# Side-chain swaps in a minibinder against Holliday junction resolvase

The target is a Holliday junction resolvase, an enzyme that cuts four-way DNA junctions. Its site combines helical surface with a short strand and neighbouring loops, mixing charged side chains with aromatic rings and glycines.

Target sequence: MIDDKSPPGSYAEALKKPKQSKNVMRGRNNRRRGGNFERELVKDFEAYGLRCEKVPLSGATTYAKGDLDLYPGFDPDLVYKGEAKRKKSLPKFLTENLEGNDFLALREDRGKTLIVITLERFAELCQ

Starting binder, 69 residues: MTEREKQIEMDKRIVKFLEGQAKLDKDKVKELEAAGDDPDALEFFKRMYRKTLRMLKKSKKILAELEAQ

Co-folded model of the target and the binder:
Amino acid sequence: MIDDKSPPGSYAEALKKPKQSKNVMRGRNNRRRGGNFERELVKDFEAYGLRCEKVPLSGATTYAKGDLDLYPGFDPDLVYKGEAKRKKSLPKFLTENLEGNDFLALREDRGKTLIVITLERFAELCQ
Amino acid sequence: MTEREKQIEMDKRIVKFLEGQAKLDKDKVKELEAAGDDPDALEFFKRMYRKTLRMLKKSKKILAELEAQ
Repeated sequence: MIDDKSPPGSYAEALKKPKQSKNVMRGRNNRRRGGNFERELVKDFEAYGLRCEKVPLSGATTYAKGDLDLYPGFDPDLVYKGEAKRKKSLPKFLTENLEGNDFLALREDRGKTLIVITLERFAELCQ
Repeated sequence: MTEREKQIEMDKRIVKFLEGQAKLDKDKVKELEAAGDDPDALEFFKRMYRKTLRMLKKSKKILAELEAQ
């Protein structure tokens, strides 16, 4: 399952820590970004003790729709459906306003309120 | 508290959490087997139980390695 050589001394903090790694493979196109990211998310959630699965796109209708199923620990009958998107960059208003805060709340004037939080914070809430 | 000590506490929380989850999964599987009326749910919770057990085993191994340092 989770098997990395780095000390898990902040397992939640360092699992995907951005250690000034400059990606030599940055020239690679992002055709596979979605699939790789979903597998990474499953591993990340499992490192926090949460069960998570990629939803197969085989056309079977018995599975829940969406890219990911996340099963919070506080209720074994509950599933959160997730969509995973990976971009080269995010809009600055998301990243700048989240930094230094536990969450960012967003709403269009006639829309639902959305919450943006880090994976770490979300995983802790799901336990 | 040192960084190592923080990590040990985190991993202990995760192990305890997974132990509770495994018990709930096991109980749910027993319930569904006794009722016998929802094979899809039974297979789902059996899959979840197996996943929880794998995660628990790995988390215990990581914790044991940290405590041995």

The binder began with two helices against this site. The first ran past target Tyr48, Gly49 and Gln127, the second past target Glu53, Tyr71 and Pro76, and both met target Arg51.

Every structure and binding outcome here came from computation, not experiment. Each design was made from the best one so far, called the reference, and compared with it.

## Design 1: D25F

D25F, in the first helix, gave a poorer predicted binder. Binder Asp25 had formed a salt bridge with target Arg51, which a neutral phenylalanine ring cannot do. The variant could not be placed reliably on the target, so the lost charge pair is only a likely explanation.

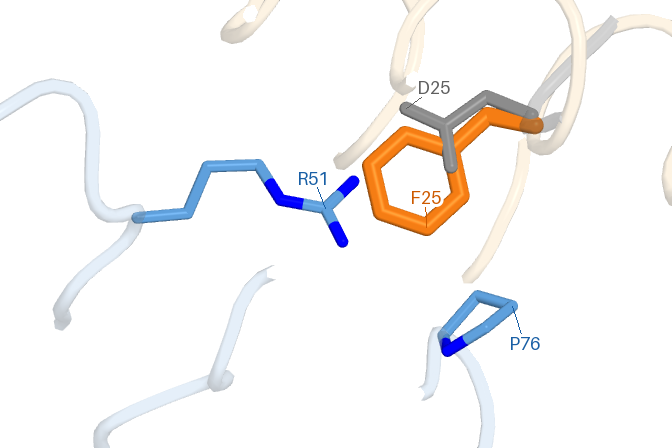
D25F near target Arg51 and Pro76, with the old side chain gray, the new one orange and target residues blue. In every panel, a dashed line is a polar contact in that particular model; the text goes by what most predictions agree on, which may be fewer bonds.

## Design 2: Q7L/Q21S

Predicted affinity decreased with Q7L/Q21S, both in the first helix. Binder Gln7 had no stable contact, whereas Gln21 lay against target Arg51 and hydrogen-bonded to it. Serine may be too short to do the same, but the pose was uncertain and neither swap was tested alone.

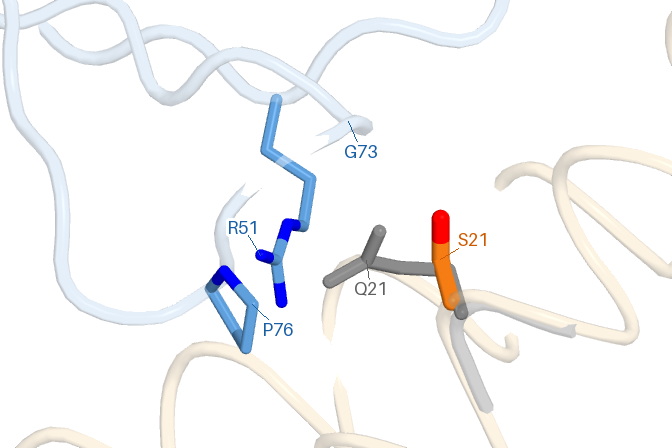
Q21S beside target Arg51, Gly73 and Pro76.

## Design 3: D25E/K58R

The D25E/K58R design was a poorer predicted binder. Binder Asp25 had paired with target Arg51, while Lys58, in the second helix, had no lasting partner. Both swaps preserved charge, and with no dependable model of the complex, the decline went unexplained.

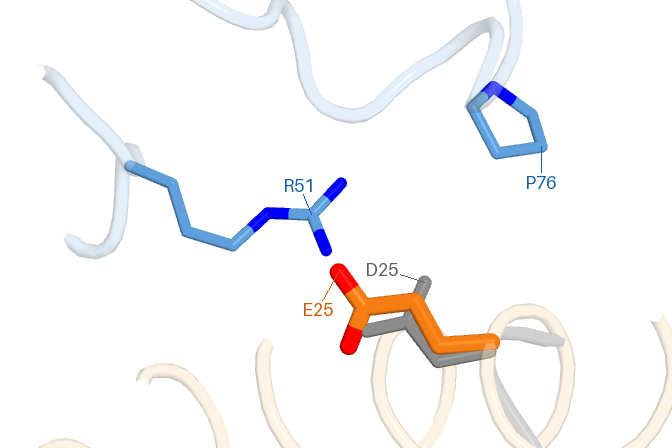
D25E with target Arg51 and Pro76.

## Design 4: D25Y

With D25Y, predicted affinity decreased. Tyrosine can hydrogen-bond, but it lacks the charge that binder Asp25 offered target Arg51. Although no trustworthy pose emerged, the result suggested that a hydroxyl on a bulky ring was no substitute for an acid.

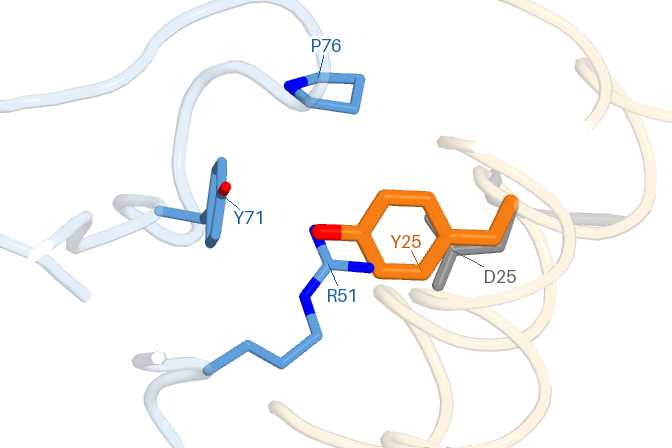
D25Y near target Arg51, Tyr71 and Pro76.

## Design 5: F17Y

F17Y, in the first helix, made a better predicted binder. Binder Phe17 had rested on target Gly49, Gly73 and Gln127. In a shifted pose, Tyr17 kept Gly49 and Gln127 but exchanged Gly73 for target Leu50 and Phe74, and binder Leu24 also reached Phe74.

Tyrosine preserves the ring and adds a polar tip, which plausibly suits a pocket lined by loop backbone. This design became the reference.

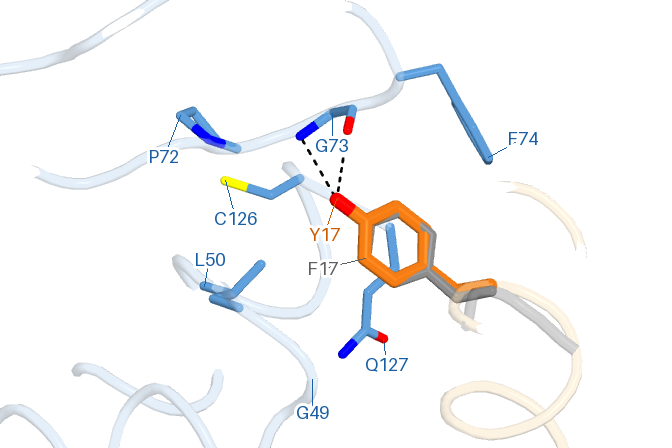
F17Y among target Gly49, Leu50, Gly73, Phe74 and Gln127.

## Design 6: K51R

Predicted affinity decreased after K51R in the second helix. Binder Lys51 had formed a salt bridge with target Glu46 and lain against target Arg51 and Glu53. Arginine keeps the charge, but its broader tip may fit badly there, a guess that the unreliable pose could not confirm.

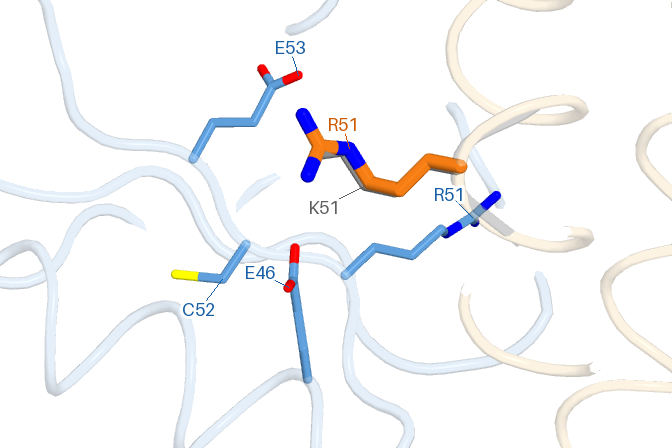
The binder's K51R swap near target Glu46, Arg51 and Glu53.

## Design 7: F45R

F45R, in the second helix, increased predicted affinity. Binder Phe45 had simply rested on target Pro76. Arg45 kept that contact and added a salt bridge to target Asp75, while a shift in pose brought binder Met48 onto Pro76 too.

Arginine seems well matched to this loop, since its long stem can cover the proline while its charged tip reaches the acid. The swap joined F17Y in the reference.

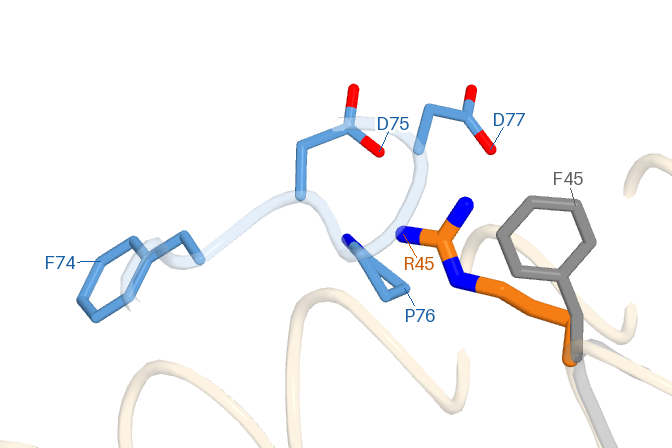
F45R beside target Asp75, Pro76 and Asp77.

## Design 8: R45D

Reversing that charge with R45D produced a poorer predicted binder. Binder Asp45 lost the bridge to target Asp75 and only grazed Pro76. The pose moved, and binder Gln21 gave up a hydrogen bond to the target Gly73 backbone while settling against target Arg51. A short acid probably offers little packing and is repelled by this acidic loop.

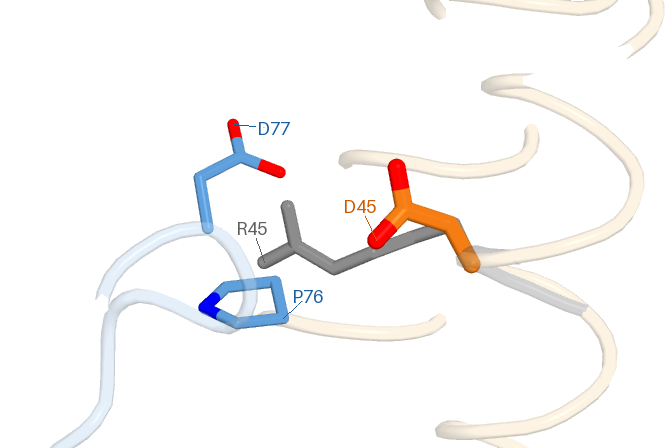
R45D near target Pro76 and Asp77.

## Design 9: Q21A/R45K

Predicted affinity decreased sharply with Q21A/R45K. Binder Gln21 had bonded to the target Gly73 backbone and leaned on Phe74, while binder Arg45 engaged target Asp75 and Pro76. Alanine cannot make that side-chain hydrogen bond, whereas lysine retains the positive charge. That casts suspicion on Q21A, but the swaps came together and the binder's placement was unresolved.

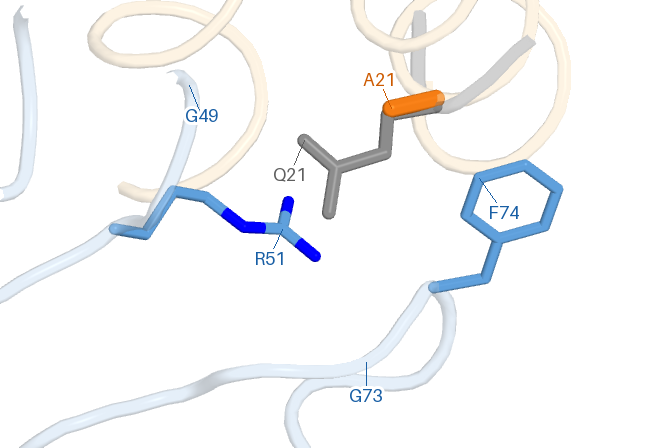
Q21A near target Arg51, Gly73 and Phe74.

## Design 10: I14L/Q21Y

I14L/Q21Y, both in the first helix, yielded a much poorer predicted binder. Binder Ile14 had sat against target Tyr48, and Gln21 against the target's Gly73–Phe74 loop. Leucine branches differently from isoleucine, and tyrosine replaces a flexible amide with a large ring. Either might have spoiled the fit, and there was no credible pose to inspect.

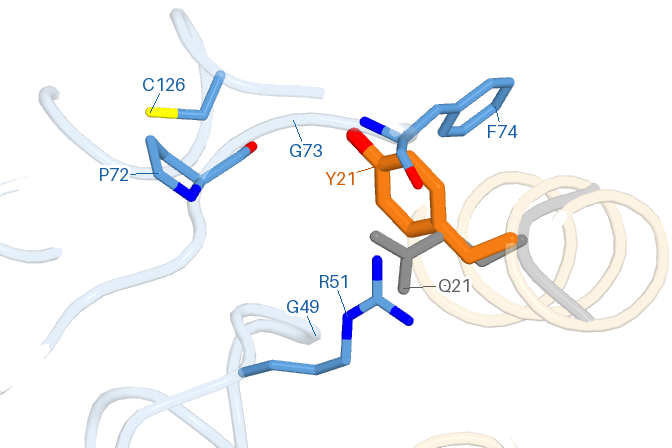
Q21Y beside target Arg51, Gly73 and Phe74.

## Design 11: I14F/F44Y

A large decrease in predicted affinity followed I14F/F44Y. Binder Ile14 had contacted target Tyr48, and Phe44, in the second helix, had covered target Tyr71 and Pro76. The former swap added bulk and the latter put a hydroxyl into a largely nonpolar contact. The model found no convincing arrangement, and the two effects could not be separated.

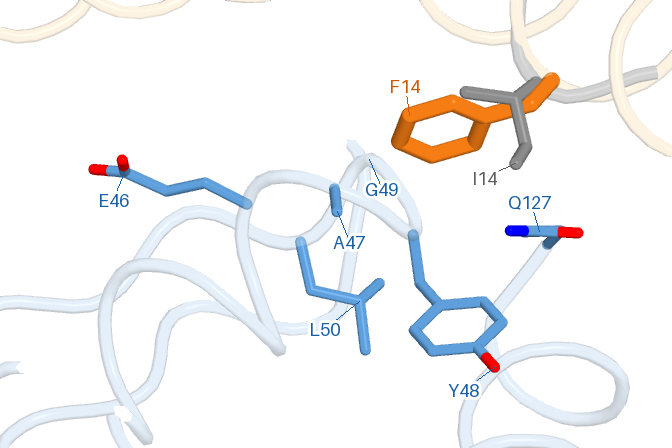
I14F near target Ala47, Tyr48 and Gly49.

## Design 12: D25F

D25F, now made alongside F17Y/F45R, gave a far poorer predicted binder. Binder Asp25 had still been paired with target Arg51, and the phenylalanine variant again lacked a well-defined pose. The gains elsewhere apparently could not make up for replacing this acid with a ring.

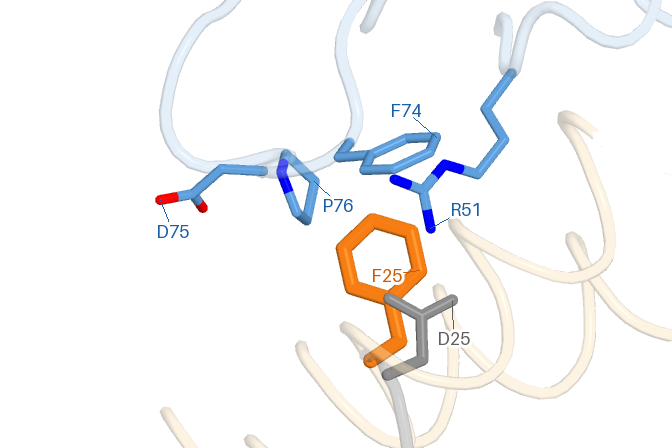
D25F with target Arg51, Phe74, Asp75 and Pro76.

## Design 13: I14M

I14M alone decreased predicted affinity steeply. Binder Ile14 had packed against target Tyr48, and where methionine would sit remained uncertain. Both residues are hydrophobic, so the compact, beta-branched shape of isoleucine may be what matters. That reading also fits the paired designs carrying leucine or phenylalanine here.

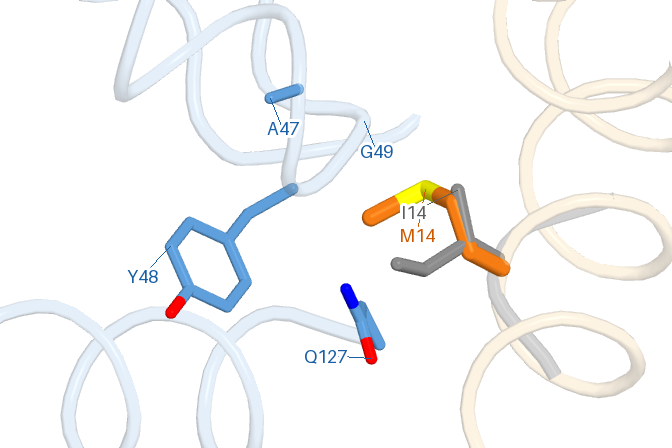
I14M beside target Tyr48, Gly49 and Gln127.

## Design 14: T52E/M55Q

The second-helix pair T52E/M55Q was a much poorer predicted binder. Binder Thr52 had hydrogen-bonded to target Arg51, and Met55 had spread across target Glu46, Gly49, Leu50 and Arg51. Glutamate might be too long despite its complementary charge, or glutamine too polar to replace methionine. Without separate swaps or a reliable structure, both explanations stayed open.

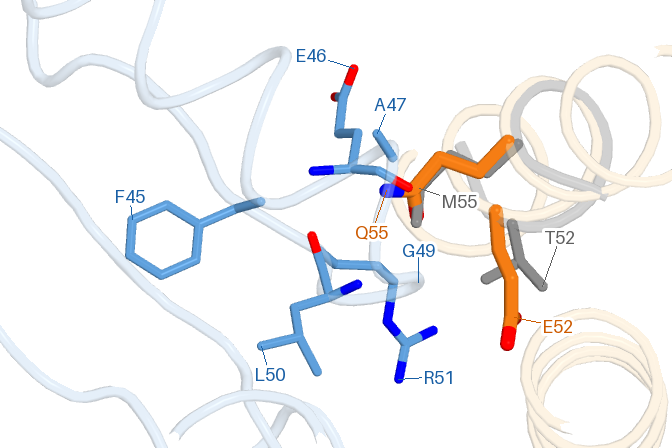
T52E/M55Q near target Glu46, Gly49, Leu50 and Arg51.

## Design 15: E9A/D11Y

Predicted affinity increased with E9A/D11Y in the first helix. Neither original residue had a persistent target contact. Binder Ala9 still had none, and binder Tyr11 only brushed target Tyr11 and Ala47.

The pose shifted, however. Binder Met10 reached target Glu120, and binder Tyr17 and Gln21 gained hydrogen bonds to the target Phe74 backbone. Tyr17 lost its bond to the target Pro72 backbone, and binder Lys51 its bridge to target Glu46.

The benefit may have been indirect, perhaps from removing negative charge near an acid-rich site or steadying the helix. Neither swap could be credited alone, and both entered the reference.

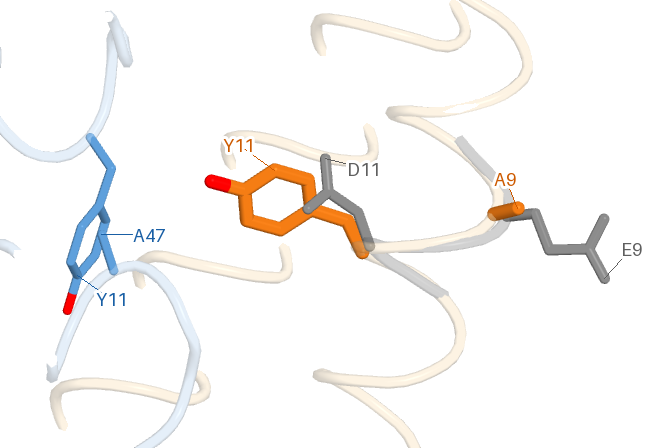
The binder's E9A/D11Y swaps, shown with target Tyr11 and Ala47.

## Design 16: R13L

R13L, in the first helix, made a far poorer predicted binder. Binder Arg13 had lain along target Glu124, formed a salt bridge with it and hydrogen-bonded to target Gln127. Leu13, shorter and uncharged, held none of these contacts.

Binder Met10 also left target Glu120, and the bonds from binder Tyr17 and Gln21 to the target Phe74 backbone disappeared. The arginine therefore seemed to help position the whole helix.

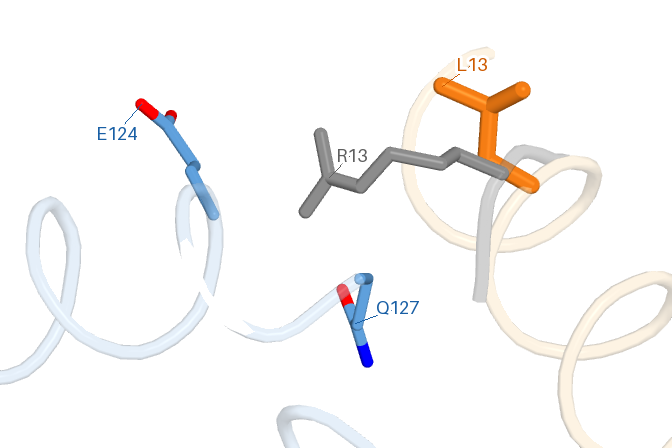
R13L opposite target Glu124 and Gln127.

## Design 17: M48H

Predicted affinity decreased greatly with M48H in the second helix. Binder His48 touched target Arg51, Tyr71 and Pro76 just as Met48 had, so its partners alone did not explain the drop.

Elsewhere, binder Lys51 regained its bridge to target Glu46, but binder Met10 and Arg13 lost their packing against target Glu120 and Glu124, respectively, and binder Tyr17 lost its bond to the target Phe74 backbone. A rigid, polar ring may fill this space less well than flexible methionine, disturbing the other helix.

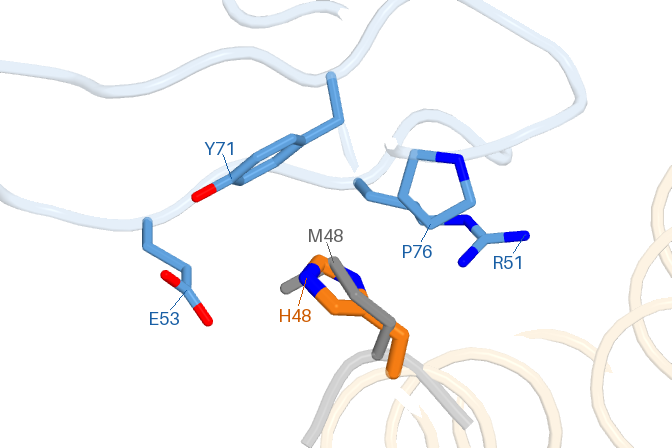
M48H among target Arg51, Tyr71 and Pro76.

## Design 18: L24H

L24H, in the first helix, left predicted affinity about the same. Binder Leu24 had touched target Phe74 and Asp75, while His24 kept only Phe74. As the pose shifted, binder Gln21 traded its bonds to the target Gly73 and Phe74 backbone for packing and hydrogen bonding with target Arg51. Binder Arg45 gained a bridge to target Asp77. Gains and losses seemed to balance, and the reference kept leucine.

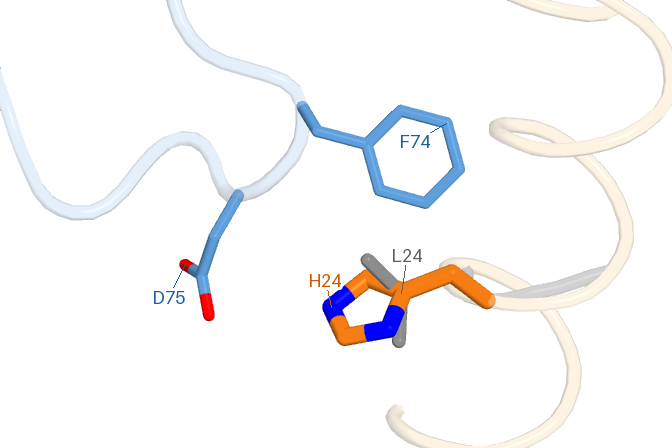
L24H beside target Phe74 and Asp75.

## Design 19: D25E

With D25E alone, predicted affinity was essentially unchanged. Binder Glu25 preserved the salt bridge to target Arg51. In an adjusted pose, binder Tyr17 moved its backbone hydrogen bond from target Phe74 to Gly73, binder Gln21 lost contacts with both, and binder Arg13 packed against target Gln127.

Charge appeared to matter more than length here. The decline with D25E/K58R may thus have reflected K58R or the earlier background. The reference retained aspartate.

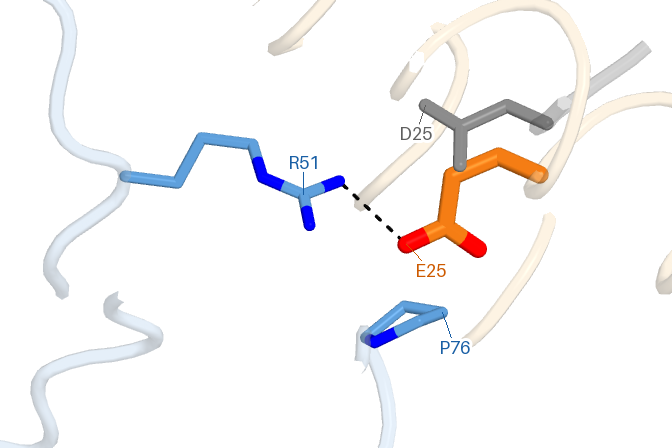
D25E alongside target Arg51 and Pro76.

## The resulting binder

The best design overall was design 15, carrying E9A/D11Y/F17Y/F45R. It was a far better predicted binder than the start, and its interface was modelled with confidence.

Its sequence: MTEREKQIAMYKRIVKYLEGQAKLDKDKVKELEAAGDDPDALEFRKRMYRKTLRMLKKSKKILAELEAQ

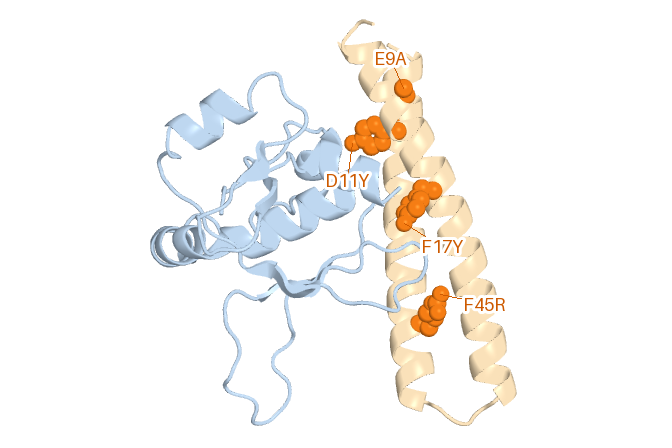
The whole complex, with the target pale blue, the binder pale orange and side chains that differ from the start as orange spheres.

## What this target wants from a binder

The predictions favor complementary charges at specific spots: arginine at binder position 13 for target Glu124 and Gln127, arginine at 45 for target Asp75 and Pro76, and an acid at 25 for target Arg51. In the best model, binder Arg47 and Lys51 also paired with target Glu53, and binder Arg54 with target Glu46, though Arg47 and Arg54 were never varied.

For packing, they favor isoleucine at binder position 14 against target Tyr48, and methionine at 48 between target Arg51, Tyr71 and Pro76. Tyrosine at binder position 17 combined ring packing with hydrogen bonds to the backbone of target Phe74 and Cys126. Binder Gln21, Phe44, Thr52 and Met55 look worth keeping, although they were changed only in pairs. Ala9 and Tyr11 were favored together, and position 24 tolerated histidine.

The swaps to avoid, by these predictions, are leucine at binder position 13, methionine at 14, aromatic rings at 25, aspartate at 45, histidine at 48 and arginine at 51. Even a swap that keeps charge or hydrophobicity can decrease predicted affinity on this surface.